The target is a glutaredoxin domain-containing protein from Candidatus Bathyarchaeota: MKSGPRVYTLPDCPLCDSLKGWLRARGIEFEERPFDTEAQLDLIMRNVFGNPPVLEAESRVAPSEELFPGEVLDEERVMEVLRAEEA

The starting binder is a nanobody (VHH): QVQLVESGGGLVQAGGSLRLSCAASGSLSLILGMGWYRQAPGKERELVAAINIFGRLDYADSVKGRFTISRDNAKNTVYLQMNSLKPEDTAVYYCNFVTFNPRNPPRLFKQYWGKGTPVTVSS

Modelled complex:
């Protein structure tokens, strides 16, 4: 059984708030997880070195650098990651 | 302040080999990972190979068994040995270093990119 998409966030993170708001406005459910030391180490071990927010699906993970090119949300890229969760 | 300098690219016949090198100049924080990416005309930049501080390797499926990433930590240098080259390997190859900078959350990681070294594989 696949779990839903996960969003790793930190406090005082405007891009985190932006992604969460965008997802919620579209009724997309997600599990929010803290971008704490355990999360950081797990992602580093998988060669994922991006800053929060990090959107994780079953077969795809995308950090803020991928989701927010130029600090503007790339909606198509978000949907691409979400489609990987369904695959 | 920090520059990544790639070398070793060029023109090679299919079946040939090239060895890319990338060295960091300047002062770097803790390096968590190093890697090689490539971008062919009209395509998005894609991961070729990566190695992290724990020694874990990640390769694109298209290069497994042909390419080998390695590093020299004393020289802050990463290498890509490219064997059995194919025309579809033609691209600009970029090296990437990632450092850990915990004093500026939420920006905990900083990426450094080389300017790229062209590789052309003729048939």
């Amino acid at each position: 059984m696949k779990s839903g998409p996960r969003v790793y966030t930190l406090p005082d993170c405007p891009l985190c708030d932006s992604l969460k708001g965008w997802l919620r406005a579209r009724g997309i459910e997600f599990e929010e997880r803290p971008f704490d030391t355990e999360a950081q180490l797990d992602l580093i071990m998988r060669n994922v070195f991006g800053n929060p927010p990090v959107l994780e699906a079953e077969s795809r993970v995308a950090p803020s650098e991928e989701l927010f090119p130029g600090e503007v949300l790339d909606e198509e890229r978000v949907m691409e990651v979400l489609r990987a969760e369904e695959a | 302040q920090v520059q990544l300098v790639e070398s070793g690219g060029g023109l090679v016949q299919a079946g040939g080999s090239l060895r890319l090198s990338c060295a960091a100049s300047g002062s770097l924080s803790l390096i968590l990972g190093m890697g090689w990416y490539r971008q062919a005309p009209g395509k998005e930049r894609e991961l070729v190979a990566a190695i992290n501080i724990f020694g874990r390797l990640d390769y694109a499926d298209s290069v497994k068994g042909r390419f080998t990433i390695s590093r020299d930590n004393a020289k802050n240098t990463v290498y890509l040995q490219m064997n059995s080259l194919k025309p579809e390997d033609t691209a600009v190859y970029y090296c990437n270093f990632v450092t850990f900078n915990p004093r500026n959350p939420p920006r905990l990681f900083k990426q450094y990119w080389g300017k790229g070294t062209p590789v052309t594989v003729s048939s």

The site combines helical target residues, including Gln40, Ile44 and Met45, with loop residues, including Leu10, Cys13, Phe35 and the stretch from Asn47 to Pro52. The binder meets it mainly through its CDR2 and CDR3 loops. Numbering is sequential along each chain, with no antibody scheme applied.

All structures and outcomes here are computed, and none is measured. Each variant is made from, and compared with, the best design so far, called the parent.

What happens when the binder takes Gly33Met in CDR1, Arg56Trp in CDR2 and Phe109Thr in CDR3? The variant underperforms in silico, and the model cannot place it reliably. In the parent, Phe109 lies against the target's Phe35, Ile44, Phe49, Gly50 and Asn51, while Gly33 and Arg56 only graze the surface. Shrinking that ring or enlarging the other side chains could be responsible.

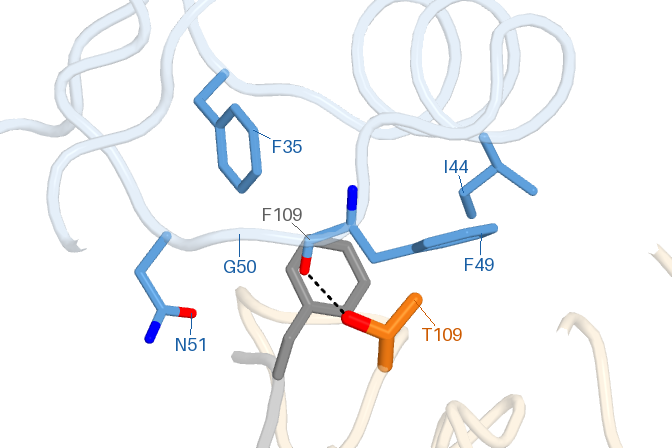
Phe109Thr near target Phe35, Ile44 and Phe49, with the old side chain gray, the new one orange and target residues blue. These views use one predicted model apiece and draw its polar contacts as dashes; a bond that most other predictions lack is treated as absent in the text.

How does Leu108Ile in CDR3 fare? The calculation finds no real difference, so the parent stays. Isoleucine keeps leucine's contact with the target's Phe35 and its backbone hydrogen bond to Asn51, and also reaches Gln40. Either hydrophobic shape seems to fit.

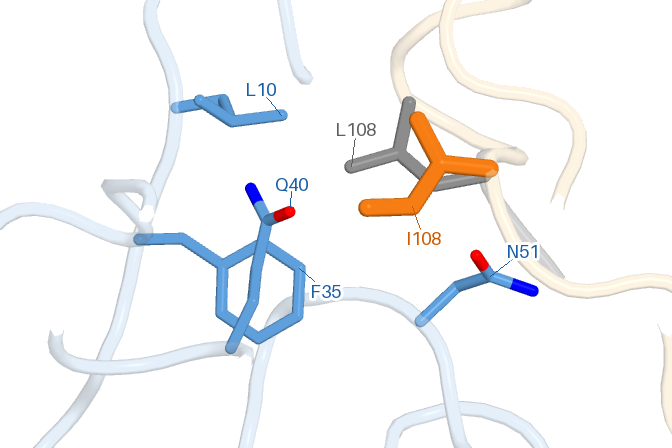
Leu108Ile with target Leu10, Phe35, Gln40 and Asn51.

What about Leu32Ile, Asp58Gln and Phe109Ile, one in each CDR? The variant is level with the parent in silico and is set aside. Ile32 still meets the target's Ile44 and Phe49, and Gln58 hydrogen-bonds to Asn47, which aspartate rested against. Ile109 covers less surface, retaining Phe49, Gly50 and the backbone bond to Asn51.

Elsewhere, binder Phe100 reaches target Gln40, binder Pro106 leaves Cys13, and the salt bridge from framework Glu44 to target Arg77 disappears. These changes may offset one another.

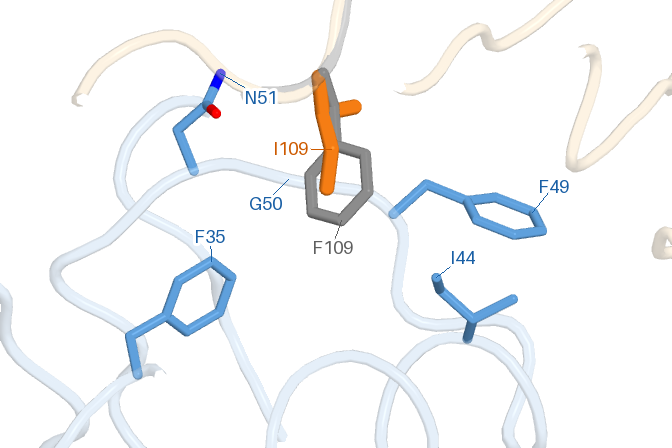
Phe109Ile with target Phe35, Ile44, Phe49, Gly50 and Asn51.

Does Arg56Lys in CDR2 matter? The prediction is essentially unchanged, and arginine stays. Arg56 only brushes the target's Met45 and Asn47, while Lys56 makes a backbone hydrogen bond to Asn47. Trading one long, positive side chain for another appears to alter little.

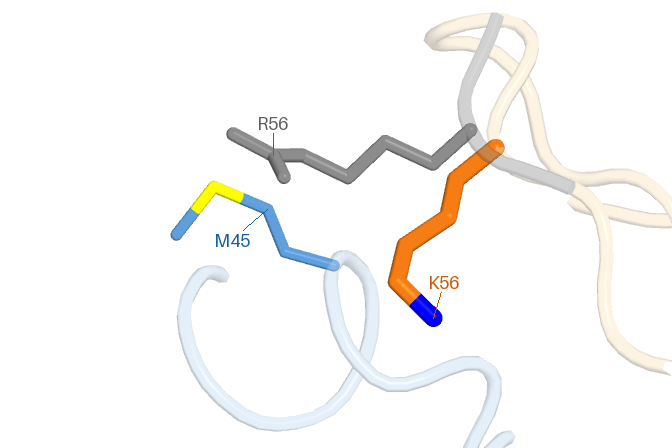
Arg56Lys beside target Met45.

And Pro106Leu in CDR3? It is neither favored nor disfavored by the calculation, so proline remains. Leucine covers the target's Leu10 and Cys13 just as proline does, although binder Phe109 slips off Phe35. Proline's rigid ring therefore seems replaceable by another nonpolar group.

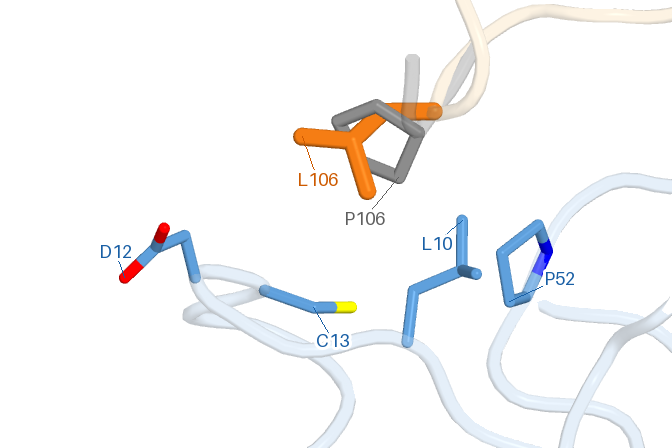
Pro106Leu with target Leu10, Asp12, Cys13 and Pro52.

What comes of Ala50Val and Ile51Val in CDR2, with Phe109Leu in CDR3? They bring a predicted gain, and this variant becomes the parent. Ala50 hardly reaches the target's Asn47, whereas Val50 sits against both Asn47 and Phe49. The binder's position 51 goes from a glancing contact with Asn47 to nothing lasting.

Leu109 keeps the target's Phe49, Gly50 and the backbone bond to Asn51, but gives up Phe35 and Ile44. Better filling at position 50 is a plausible explanation, though no mutation is tested alone.

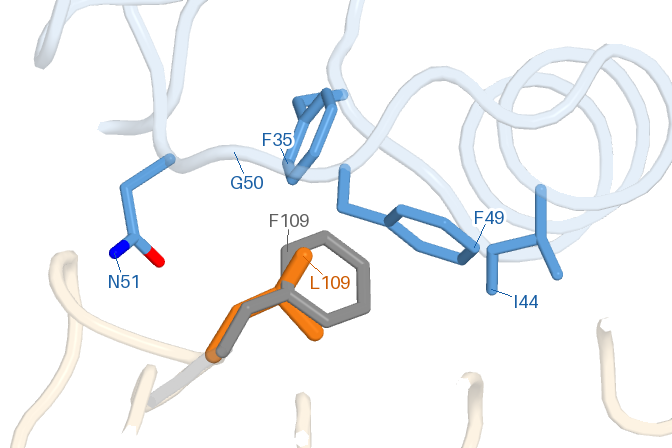
Phe109Leu with target Phe35, Ile44, Phe49, Gly50 and Asn51.

What does Arg107Tyr in CDR3 do? It gives a predicted loss and is dropped. Arg107 lies along the target's Asn51 and forms a salt bridge with Glu71, while tyrosine only skims them. Binder Pro106 also loses target Leu10. Removing the charge pair may contribute, as may a disturbance of the loop.

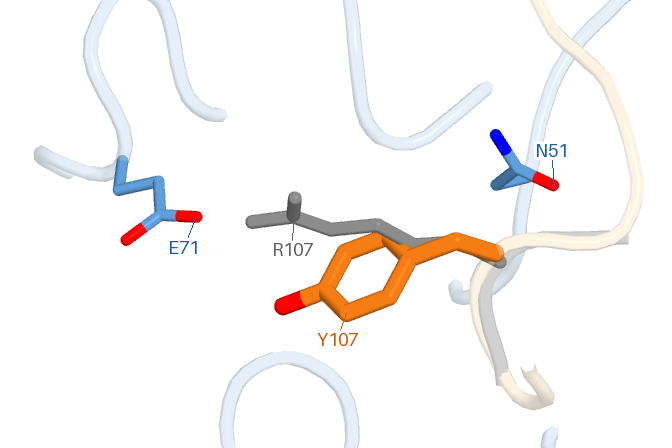
Arg107Tyr with target Asn51 and Glu71.

What if the reversions Val50Ala and Leu109Phe come with Phe54Leu in CDR2? The variant is strongly disfavored by the calculation. Ala50 gives up the target's Asn47 and Phe49, Leu54 keeps Met45 but loses Ile44, and binder Pro106 leaves Leu10. Phe109 recovers its broad footprint without rescuing the design. Thinner coverage by CDR2 is a likely cause, but its mutations cannot be separated.

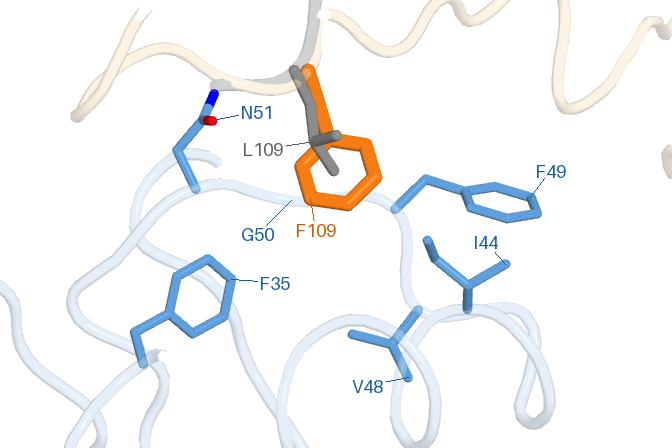
Leu109Phe with target Phe35, Ile44, Phe49, Gly50 and Asn51.

How does Arg56Ile in CDR2 compare? It outperforms the parent in silico and is carried forward. Arginine makes only passing contact with the target's Met45, Arg46 and Asn47. Isoleucine settles against Met45 and makes a backbone hydrogen bond to Asn47.

Lysine made that bond earlier without benefit, so the side chain probably matters more. A compact hydrophobic group suits methionine, and it also removes a positive charge near the target's Arg46.

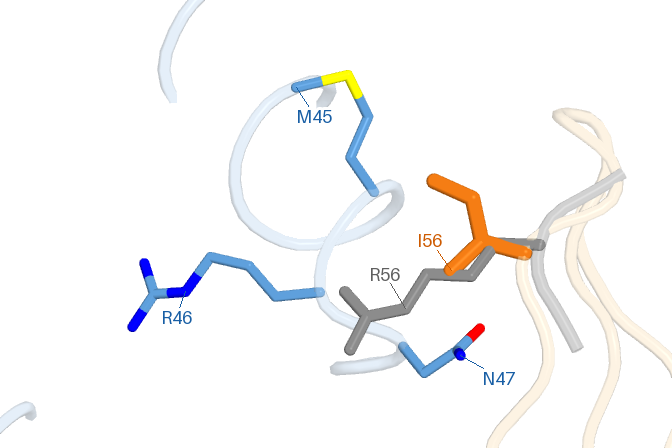
Arg56Ile with target Met45, Arg46 and Asn47.

What follows from Pro106Ile, Leu108Thr and Gln111Asn, all in CDR3? A large predicted loss rules the variant out. Ile106 holds the target's Leu10 but not Cys13. Thr108 keeps the backbone bond to Asn51, yet trades contact with Leu10 and Phe35 for a hydrogen bond to Gln40. Position 111 stays marginal, moving from Phe49 toward Glu65.

Binder Arg107 gains a salt bridge to target Glu65, while binder Leu32 leaves Phe49. The new polar links apparently cannot repay the lost hydrophobic contact.

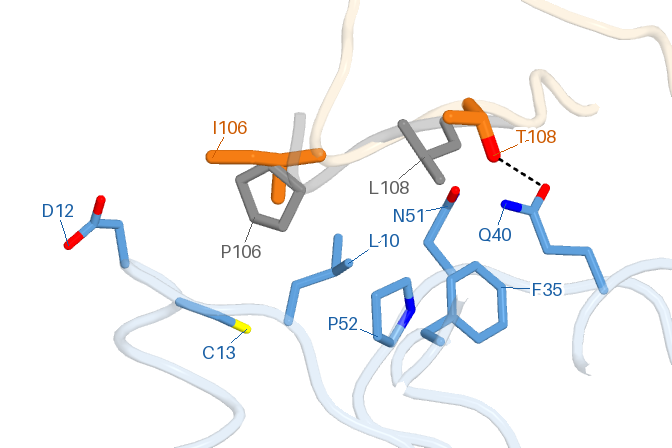
Leu108Thr and Pro106Ile with target Leu10, Cys13, Phe35 and Gln40.

Where do Val50Phe, Ile56Leu and Leu57Arg in CDR2 lead? The variant underperforms badly in silico. Phe50 touches the target's Phe49 but loses Asn47, and Leu56 lacks isoleucine's close fit to Met45 and its backbone bond to Asn47. Position 57 hardly meets Asn47 with either side chain. Shape, beyond hydrophobicity alone, may matter in this loop.

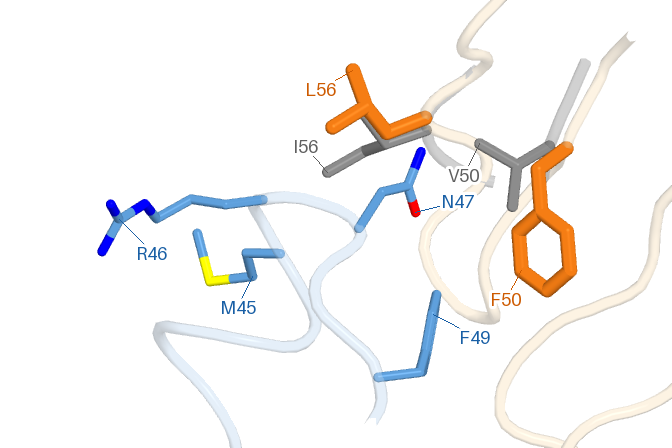
Ile56Leu and Val50Phe with target Met45, Arg46, Asn47 and Phe49.

What is the effect of Gly33Leu, Asn52Thr and Leu109Tyr, spread across the CDRs? The predicted loss is large, and no dependable binding arrangement emerges. In the parent, binder Asn52 hydrogen-bonds to the target's Asn47 and to the backbone of Ile44 and Met45, and also lies against Phe49. The shorter threonine may fail to span that network. Added bulk at 33 or 109, both beside Phe49, could also interfere.

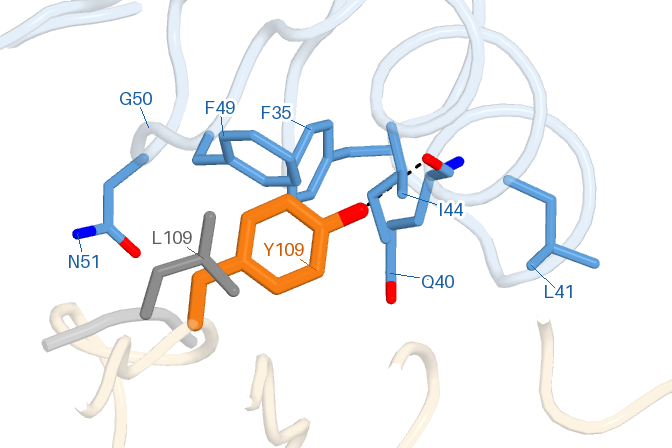
Leu109Tyr with target Phe35, Gln40, Ile44, Phe49 and Asn51.

How do Leu32Asp in CDR1 and Pro106Ser and Leu108Met in CDR3 turn out? The calculation heavily disfavors them. Asp32 keeps the target's Ile44 but loses Phe49. Ser106 leaves Cys13 and scarcely reaches Leu10. Met108 touches Leu10 and Asn51, but lacks the Phe35 contact and the backbone bond to Asn51. Polar side chains at 32 and 106 are probably poor partners for these nonpolar surfaces.

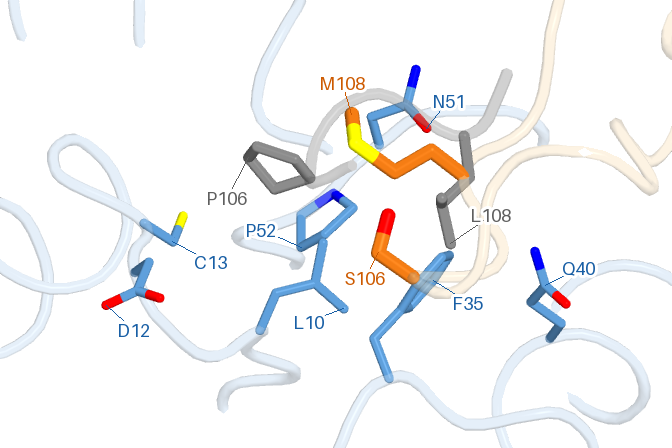
Leu108Met and Pro106Ser with target Leu10, Cys13, Phe35 and Asn51.

What of Gly33Asn in CDR1, Asn52Val in CDR2 and Leu108Ile in CDR3? This variant severely underperforms in silico, with its position on the target left uncertain. Leu108Ile was tolerated alone, which directs suspicion to the others. Valine's side chain cannot make Asn52's hydrogen bonds, and Asn33 adds bulk beside the target's Phe49. Neither mutation is isolated, so either could be the cause.

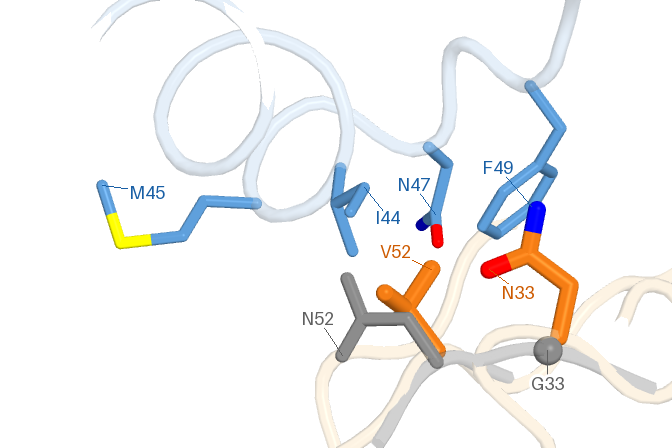
Asn52Val and Gly33Asn, laid onto the earlier design's pose, with target Ile44, Met45, Asn47 and Phe49.

What does Leu109Arg in CDR3 change? The calculation rates it about equal to the parent, so leucine stays. Arginine preserves leucine's contacts, extends along the target's Phe35 and Asn51, and adds hydrogen bonds to Gln40 and the backbone of Phe49. However, binder Leu32 loses Phe49, and binder Ile56 loses its backbone bond to Asn47. Those changes may cancel the richer contacts at 109.

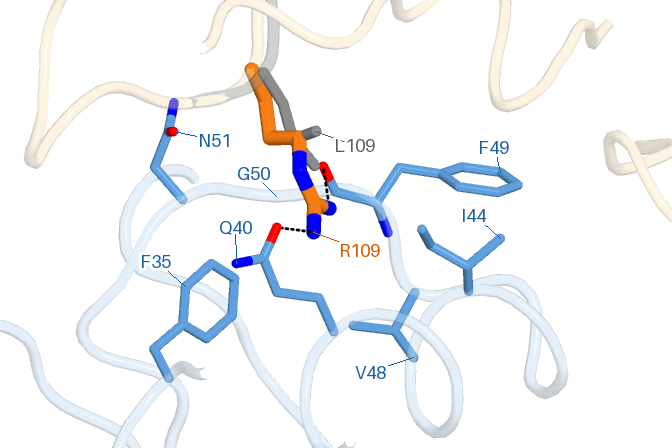
Leu109Arg with target Phe35, Gln40, Phe49, Gly50 and Asn51.

What happens with Ile56Lys in CDR2 plus Pro106Gly and Arg107Gly in CDR3? The result is a steep predicted loss, and the binder shifts on the target. Lys56 loosens from the target's Met45 and Asn47, and Gly106 makes only faint contacts in place of proline's hold on Leu10 and Cys13.

Gly107 makes a backbone hydrogen bond to target Gln40, which binder Leu109 now also touches. But binder Leu32 leaves Phe49, Phe54 leaves Ile44, and Leu108 loses its bond to Asn51. Adjacent glycines may make the loop too flexible.

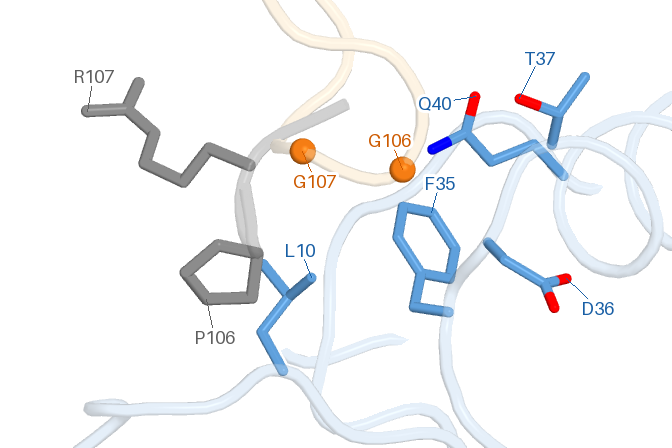
Pro106Gly and Arg107Gly, with the old binder laid onto the new pose, near target Leu10, Phe35 and Gln40.

How does the binder fare with Asp58Thr in CDR2 and Phe100Arg and Pro106Gln in CDR3? The set is disfavored by the calculation and is not kept. Thr58 retains aspartate's hydrogen bond to the target's Asn47 and nestles against it. Arg100 bonds to Gln40, which phenylalanine only grazed.

Gln106 bonds to the backbone of target Pro11 instead of covering Leu10 and Cys13. Binder Leu32 also loses Phe49, and Leu108 loses Leu10. Again, added hydrogen bonds seem not to replace nonpolar contact.

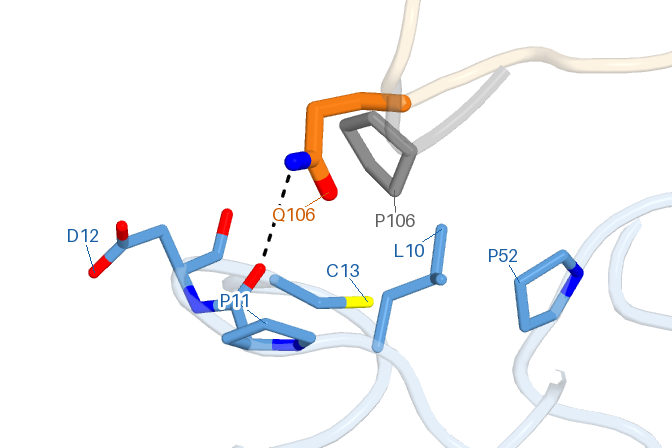
Pro106Gln with target Leu10, Pro11, Asp12 and Cys13.

What results from Val50Ser in CDR2 with Leu108Ile and Leu109Arg in CDR3? The combination yields a predicted gain and becomes the parent. Ser50 exchanges valine's contact with the target's Asn47 and Phe49 for backbone and side-chain hydrogen bonds to Asn47. Ile108 keeps Phe35 and the bond to Asn51, but not Leu10. Arg109 again spans Phe35 and the Phe49 loop, bonding to Gln40 and the Phe49 backbone.

Binder Asp58 now rests against target Asn47, while Leu32 leaves Phe49. Each CDR3 mutation was neutral alone, though Leu108Ile was tested in an earlier parent. This points to serine or to cooperation among the mutations.

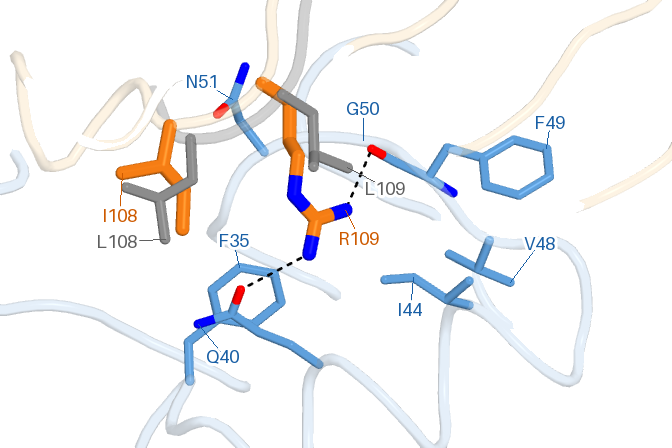
Leu109Arg and Leu108Ile with target Phe35, Gln40, Phe49 and Asn51.

What does Leu32Trp in CDR1 bring? It brings a large predicted loss, so leucine stays. Leu32 lies against the target's Ile44, but with tryptophan the model finds no trustworthy placement for the binder. The much larger ring probably does not fit there.

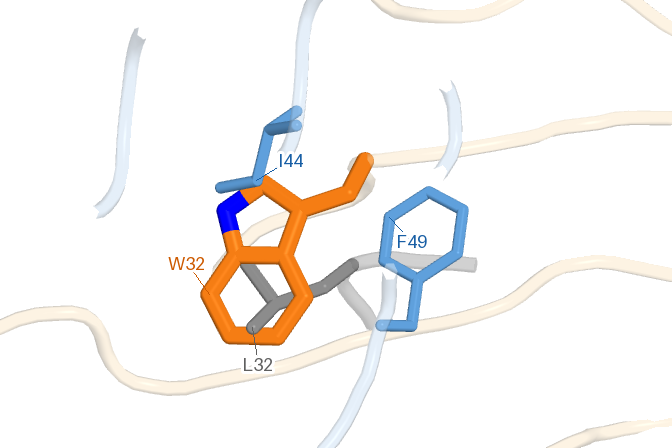
Leu32Trp with target Ile44 and Phe49.

The best design overall carries Ala50Ser, Ile51Val, Arg56Ile, Leu108Ile and Phe109Arg relative to the start. It far outperforms the starting binder in silico, and its interface is predicted with confidence.

Its sequence is: QVQLVESGGGLVQAGGSLRLSCAASGSLSLILGMGWYRQAPGKERELVASVNIFGILDYADSVKGRFTISRDNAKNTVYLQMNSLKPEDTAVYYCNFVTFNPRNPPRIRKQYWGKGTPVTVSS

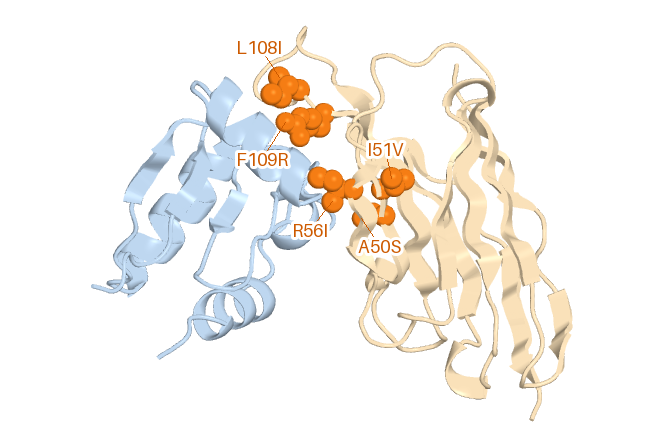
The whole final complex, with the target pale blue, the binder pale orange and side chains that differ from the start as orange spheres.

For this target, the predictions favor a CDR2 that surrounds Asn47 and covers the neighboring Ile44 and Met45. That means a small binder residue at 50, serine in the best design, with Asn52 supplying hydrogen bonds, aromatic Phe54 over the helix and isoleucine at 56. Leu32 adds a medium-sized hydrophobic contact with target Ile44, and framework Glu44 pairs with target Arg77.

In CDR3, they favor a nonpolar residue at 106, proline or leucine, against the target's Leu10 and Cys13, and leucine or isoleucine at 108 against Phe35. The backbones of 108 and 109 bond to target Asn51. Position 109 accepts several side chains that cover Phe49 and Gly50, with arginine also reaching Gln40. Arginine is preferred to tyrosine at 107.

The calculations argue against tryptophan at 32. With less certainty, because these mutations come in groups, they also discourage enlarging Gly33, replacing Asn52, putting a bulky ring at 50, adding glycines to CDR3, or trading the nonpolar contacts at 32, 106 and 108 for polar ones.